Q: What is the target, and where does the binder sit?

A: It is a gene transfer agent family protein from Alphaproteobacteria. The binder, a nanobody, is modelled against its first strand, a helical face and a loop near its end. All structures and outcomes here are computed, not measured.

Q: Here is the target: MISVTGFFGDQERAFTLTDDMLLELEAKTGAGVGTIFQRLTAQAFGLADLVEVIRLGLIGGGCNPQEAERLVNAYARNRPISEILPLATTILAARWLGTEEVQHAD

And the starting binder, numbered sequentially: QVQLVETGGGLVQPGGSLKLSCAASGSTFSDLNMGWYRQAPGKQRELVATMFPGGYIISEDSVKGRFTISRDNAKNTVYLQMNSLKPEDTAVYYCNAFPPQNIRPRYWGQGTQVTVSS

A model of the two together, with the target as the first chain:
Amino acid sequence: MISVTGFFGDQERAFTLTDDMLLELEAKTGAGVGTIFQRLTAQAFGLADLVEVIRLGLIGGGCNPQEAERLVNAYARNRPISEILPLATTILAARWLGTEEVQHAD
Amino acid sequence: QVQLVETGGGLVQPGGSLKLSCAASGSTFSDLNMGWYRQAPGKQRELVATMFPGGYIISEDSVKGRFTISRDNAKNTVYLQMNSLKPEDTAVYYCNAFPPQNIRPRYWGQGTQVTVSS
Repeated sequence: MISVTGFFGDQERAFTLTDDMLLELEAKTGAGVGTIFQRLTAQAFGLADLVEVIRLGLIGGGCNPQEAERLVNAYARNRPISEILPLATTILAARWLGTEEVQHAD
Repeated sequence: QVQLVETGGGLVQPGGSLKLSCAASGSTFSDLNMGWYRQAPGKQRELVATMFPGGYIISEDSVKGRFTISRDNAKNTVYLQMNSLKPEDTAVYYCNAFPPQNIRPRYWGQGTQVTVSS
């Protein structure tokens, strides 16, 4: 499985959008994951897109739901968007990365 | 165009360590995700680890705790420290770079062979 790590708030934290977390993200934002990703890259996102990606990534990474809510309230909400957009983009992008088809031309 | 040159591959015994380096040349490097894929014979090329802007790392769980990616922006170089190597880590390791907004691997190095055998 592919996962994300990096500094968030006061320490290194793990983020994983499991299938269950992706389904919850889609339900809470009202859009499919492809549309959400397009919103992020086209600067057409809502605040909920960013905060929910981070919160559900924390839960999927092993954080309990109450702590995930506390962390996003402390370190994501009411913060400059430029601080949280890279993290949200990375968490979502991890669901696109994995194997690459290799053409053996010669 | 971005050119990527890998070094540091070789033959090593199980449990050993290697450090791979990838030097990038060309235009703006701080804007690129940089990292490592590997390809074992008969398999597709698979993600090992990549570093996104802000220091966020995407990695395959099977190498977590054994492999560490790091980056030196002053030298335009990304590193892969590989510890506790296993025979299943045997592969050609490729450096990779791509823009964050376009998560399709764009630039590849030529690869460096890592062989783990007794």

I'm considering ordering the binder's Tyr56 to Leu mutant. Does it bind better or worse?

A: Worse, by prediction. Tyr56, in CDR2, rests against the target's Gly6, Leu87 and Thr90 and hydrogen bonds to its Phe7 backbone. Leucine is shorter and nonpolar, and the mutant cannot be docked reliably.

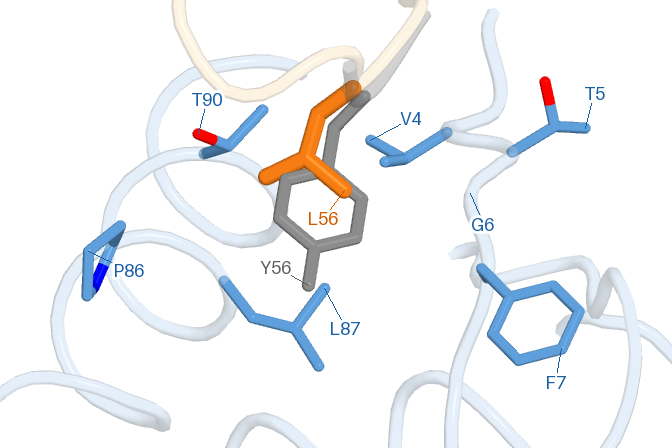
Tyr56 to Leu near Phe7 and Leu87, with the old side chain gray, the new orange and target residues blue. Throughout, dashed lines are the polar contacts of just the one model drawn; only those that persist from model to model count as bonds in the text.

Q: How is binding affected by Tyr56 to Thr?

A: Very negatively, in the prediction, with no dependable placement. Threonine may be too short to span the target's strand and helix.

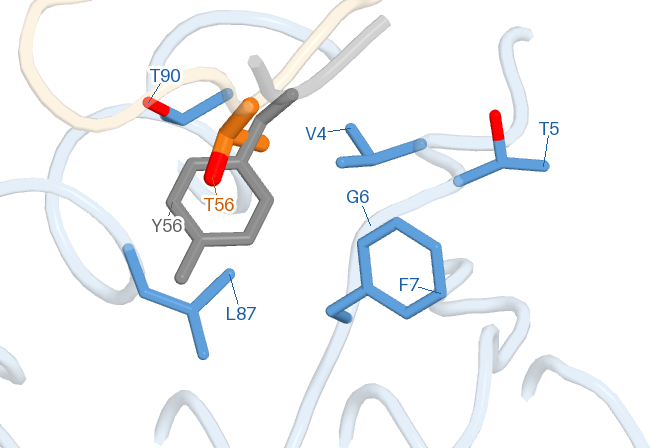
Tyr56 to Thr near the target's Gly6 and Thr90.

Q: With Phe52 to Trp, Tyr56 to Phe and Gln101 to Lys, would the binder hold more firmly?

A: No, it is expected to hold far less firmly. Phe52 lies against the target's Thr90 and Ala93, where tryptophan might crowd, while Gln101 only grazes its Thr41. No convincing complex emerges, and the three effects cannot be separated.

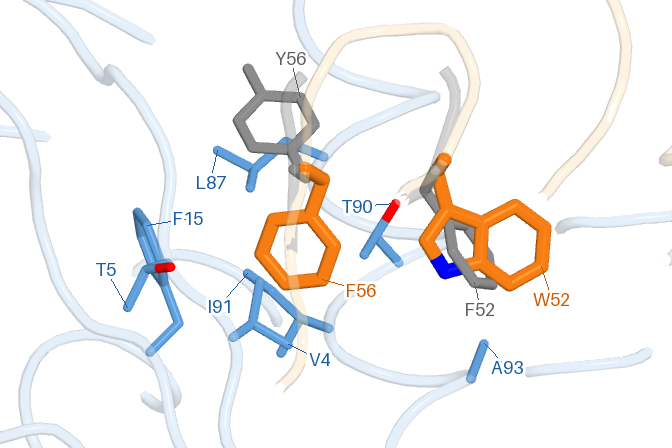
Phe52 to Trp and Tyr56 to Phe, overlaid on the earlier pose near the target's Thr90 and Ala93.

Q: Do Ile57 to Gly, Ser59 to His and Ile103 to Asn make a weaker binder?

A: Yes, much weaker as modelled, with an uncertain pose. Ile57 and Ser59 pair backbone to backbone with the target's Thr5 and Ser3, while Ile103 meets its Phe37, Ala93 and Trp96. Glycine could loosen the pairing, and asparagine suits that hydrophobic patch poorly.

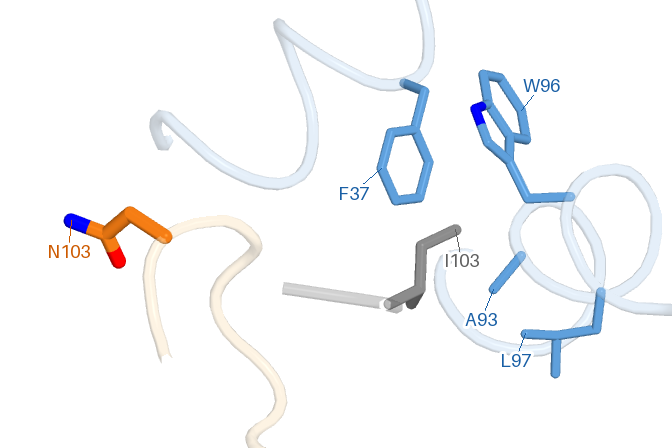
Ile103 to Asn, overlaid on the earlier pose near the target's Phe37 and Trp96.

Q: Which way does Ser59 to Leu shift affinity?

A: Downward, by prediction. The backbone hydrogen bond to the target's Ser3 fades to a faint touch, and the binder's Tyr56 and Ile58 leave Thr90. New contacts with the target's Leu97 and Gly98 suggest that the added bulk shifts the binder.

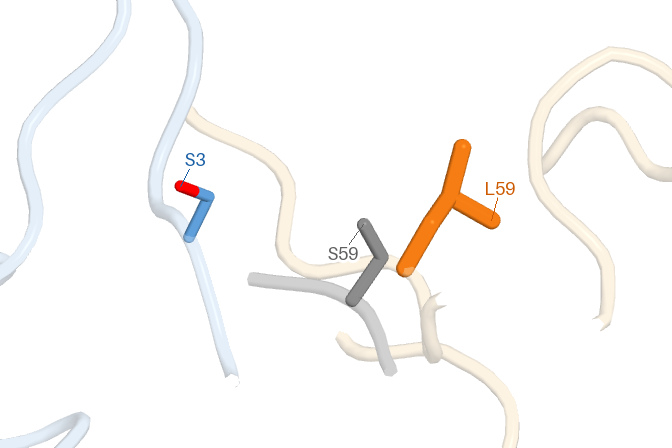
Ser59 to Leu beside the target's Ser3.

Q: Is a mutant with Tyr56 to Phe, Ile58 to Leu and Pro105 to Ser better or worse?

A: Predicted binding drops. Phe56 keeps its packing but lacks the hydroxyl for the target's Phe7 backbone. Leu58 adds the target's Ile2 and Val4 to Thr90, Ala94 and Leu97, while Ser105 gives up proline's contact with its Glu100. No single cause is isolated.

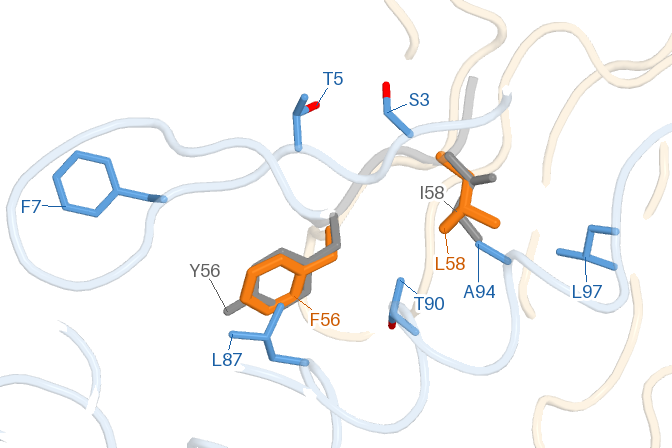
Tyr56 to Phe and Ile58 to Leu near the target's Phe7 and Leu97.

Q: How does Gln101 to Arg affect binding?

A: It doesn't really, in the prediction. This CDR3 residue trades a glancing contact with the target's Thr41 for packing against its Gln43, apparently an even exchange. The starting binder remains the best design so far.

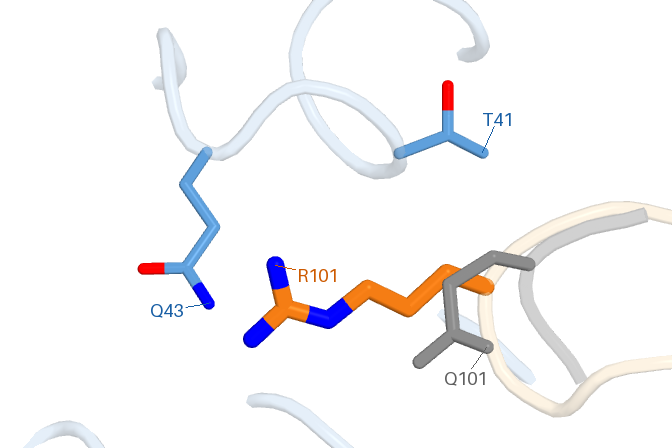
Gln101 to Arg near the target's Thr41 and Gln43.

Q: Would Ile58 to Leu, Ser59 to Tyr and Ile103 to Val tighten the hold?

A: No, the computed hold is far looser, and the placement unreliable. Bulk at 59 may again disturb strand pairing, though both isoleucines' hydrophobic contacts are also at stake.

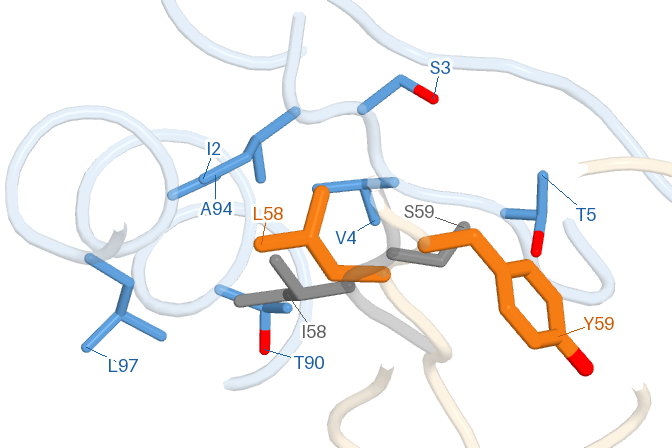
Ile58 to Leu and Ser59 to Tyr, overlaid on the earlier pose near the target's Ser3 and Leu97.

Q: Do Tyr56 to Ser, Phe98 to Ile and Ile103 to Phe weaken binding?

A: Yes, greatly, as predicted here. Phe98 ordinarily leans on the target's Leu97, so three packing residues change size together. Without a trustworthy pose, the cause stays unclear.

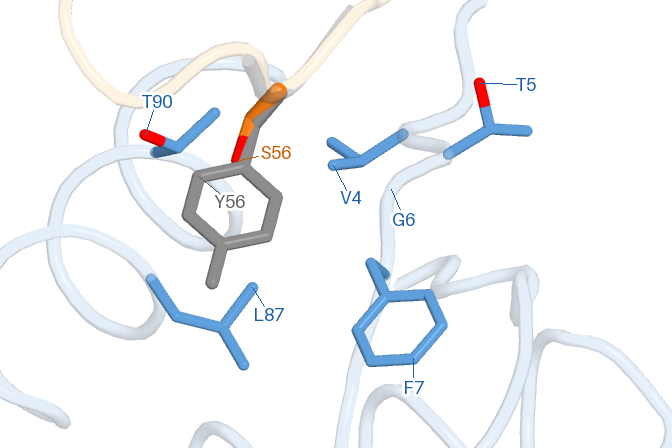
Tyr56 to Ser, overlaid on the earlier pose near the target's Leu87 and Thr90.

Q: Where does Tyr56 to His move affinity?

A: Steeply downward, by prediction, leaving no settled pose. Histidine's smaller, polar ring may not reproduce tyrosine's fit between the target's Phe7 and Leu87.

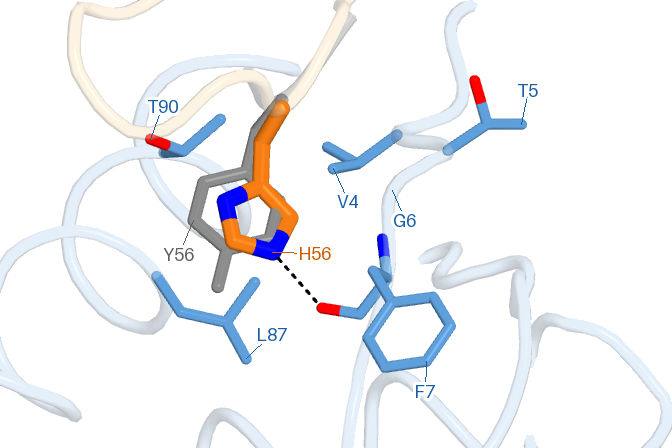
Tyr56 to His near the target's Phe7 and Leu87.

Q: Is the Pro100 to Val mutant better or worse?

A: Better; predicted binding improves. Proline makes no lasting contact, while valine brushes the target's Thr41 and Thr89. That is little to explain a gain, so removing proline may also let CDR3 settle differently. This becomes the best design so far.

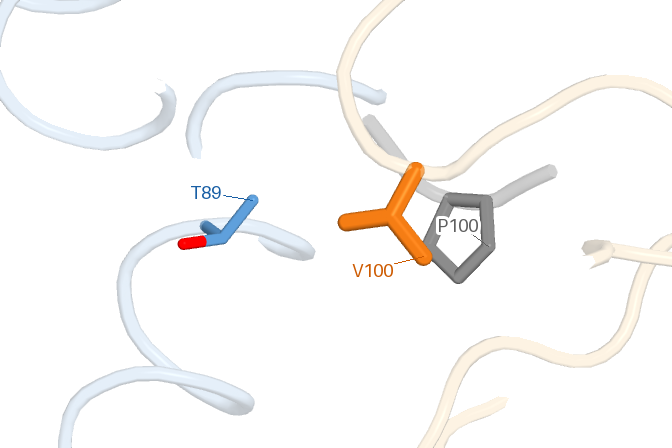
Pro100 to Val near the target's Thr89.

Q: How is binding affected by adding Ile58 to Val?

A: Positively, in the prediction, and the mutation is kept. Valine retains the target's Ala94 and Leu97 but releases Thr90. The binder's Phe52 now reaches Leu97, while its Tyr56 loses the Phe7 hydrogen bond. The smaller side chain may let CDR2 seat more comfortably.

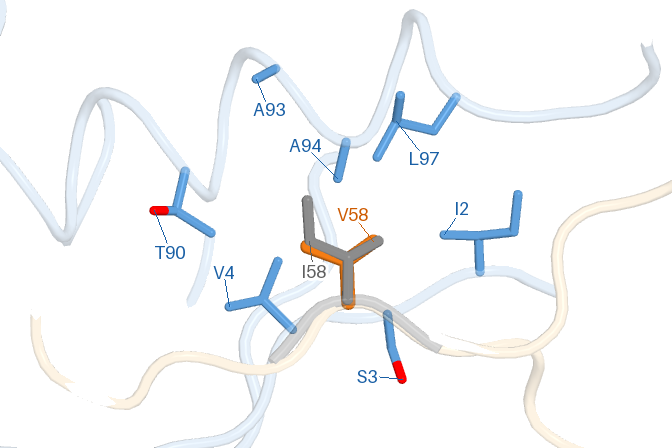
Ile58 to Val near the target's Ala94 and Leu97.

Q: Would Thr28 to Asn give a firmer hold?

A: No, the expected hold is about as before, so Thr28 stays. Neither residue at this CDR1 position steadily touches the target. A salt bridge appears between the binder's Arg104 and the target's Glu100, without evident benefit.

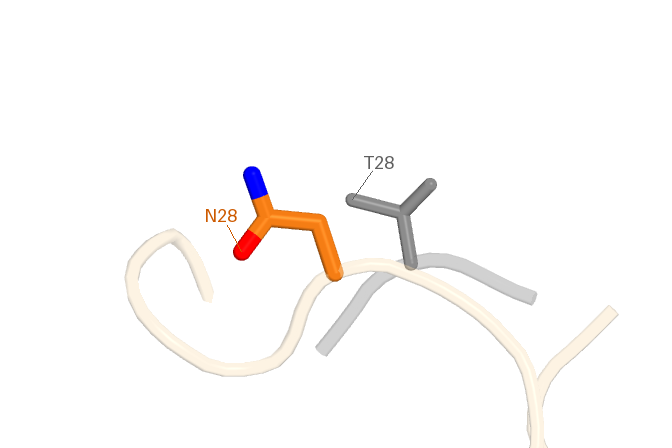
Thr28 to Asn, with no target residue close enough to draw.

Q: Do Asn33 to Ala, Pro99 to Leu and Pro105 to Asn make the binder weaker?

A: Stronger, in fact, as modelled, and all three carry forward. None of the new residues holds a target contact, and Pro105's packing on the target's Glu100 goes. However, the binder's Tyr37 now hydrogen bonds to that glutamate, and its Val100 packs against the target's Phe37. Losing two prolines may reshape CDR3, but credit belongs to the set.

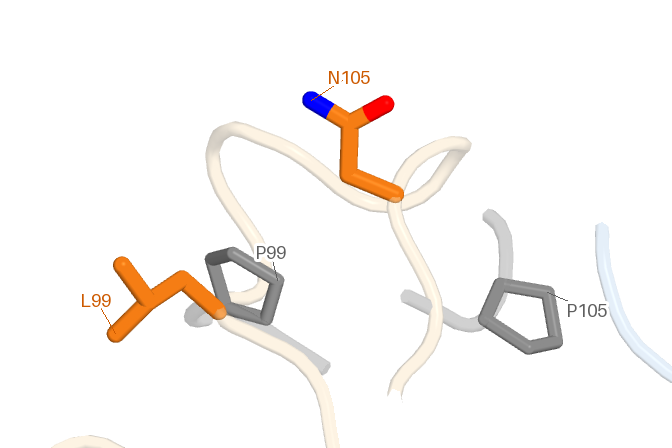
Pro99 to Leu and Pro105 to Asn, with the old binder overlaid on the new pose.

Q: Which way does Gln101 to Glu shift affinity?

A: Neither way, by prediction, so glutamine stays. Both rest on the target's Thr41, and the similar result with arginine suggests charge matters little here.

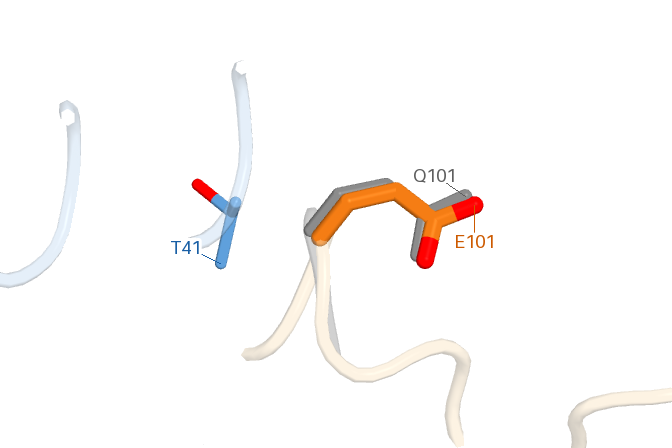
Gln101 to Glu beside the target's Thr41.

Q: Is Tyr56 to Gln better or worse than the best design so far?

A: Neither; predicted binding is about equal, and tyrosine stays. Glutamine loses the target's Gly6 and Pro86 but keeps Leu87 and Thr90, and a new hydrogen bond to Thr90 may compensate. The binder's Gln101 also leaves Thr41. A ring is therefore dispensable here, though the earlier substitutions had a different background.

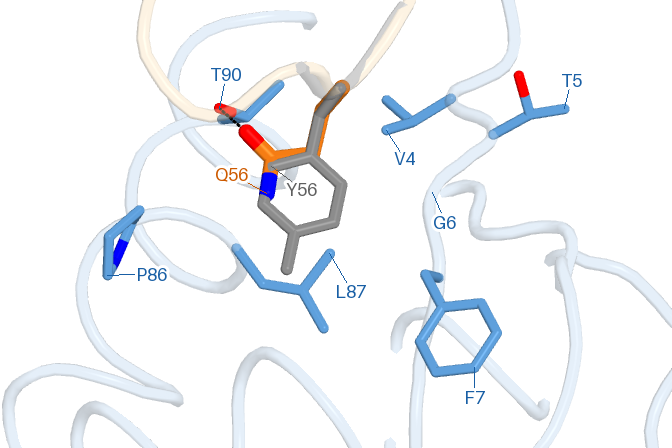
Tyr56 to Gln near the target's Leu87 and Thr90.

Q: How is binding affected by Tyr56 to His, Val58 to Trp and Arg106 to Glu?

A: Very negatively, as computed, with no credible pose. Histidine already fared badly alone, tryptophan may overfill valine's space, and Arg106's salt bridge to the target's Glu100 gives way to like charges. Any could contribute.

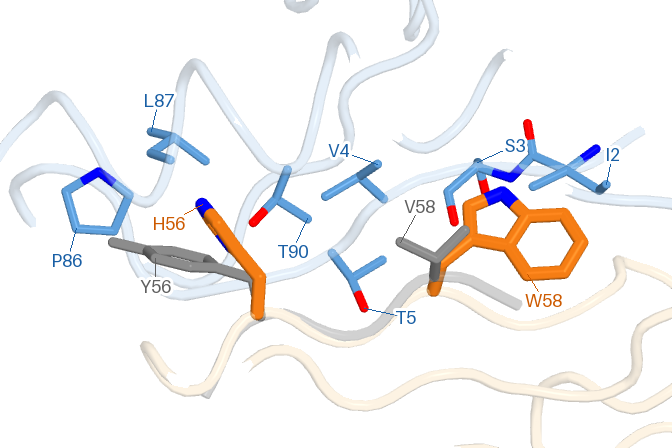
Tyr56 to His and Val58 to Trp, overlaid on the earlier pose near the target's Val4 and Thr90.

Q: Which design is best overall?

A: The one with Asn33 to Ala, Ile58 to Val, Pro99 to Leu, Pro100 to Val and Pro105 to Asn. It has a confidently modelled interface and is predicted to bind far better than the start.

Its sequence is: QVQLVETGGGLVQPGGSLKLSCAASGSTFSDLAMGWYRQAPGKQRELVATMFPGGYIVSEDSVKGRFTISRDNAKNTVYLQMNSLKPEDTAVYYCNAFLVQNIRNRYWGQGTQVTVSS

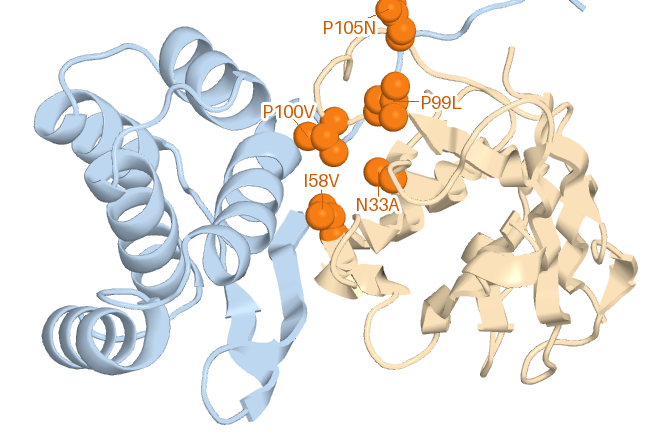
The final complex, with the target pale blue, the binder pale orange and changed side chains as orange spheres.

Q: What does this target want from a binder?

A: The predictions favor backbone pairing of binder positions 57 and 59 with the target's Thr5 and Ser3, with a small serine at 59. The target's helical face suits hydrophobic cover from Phe52, a compact Val58, Phe98, Val100 and Ile103. Position 56 favors tyrosine, or glutamine in the improved design, reaching the target's Leu87 and Thr90.

The target's Glu100 is held by the binder's Tyr37, Trp108, Arg45 backbone and positively charged Arg106. Fewer CDR3 prolines accompany better predictions, and position 101 tolerates either charge. The predictions argue against Leu, Thr or His at 56, bulk at 59 and, less certainly, a large ring at 58 or an acid at 106.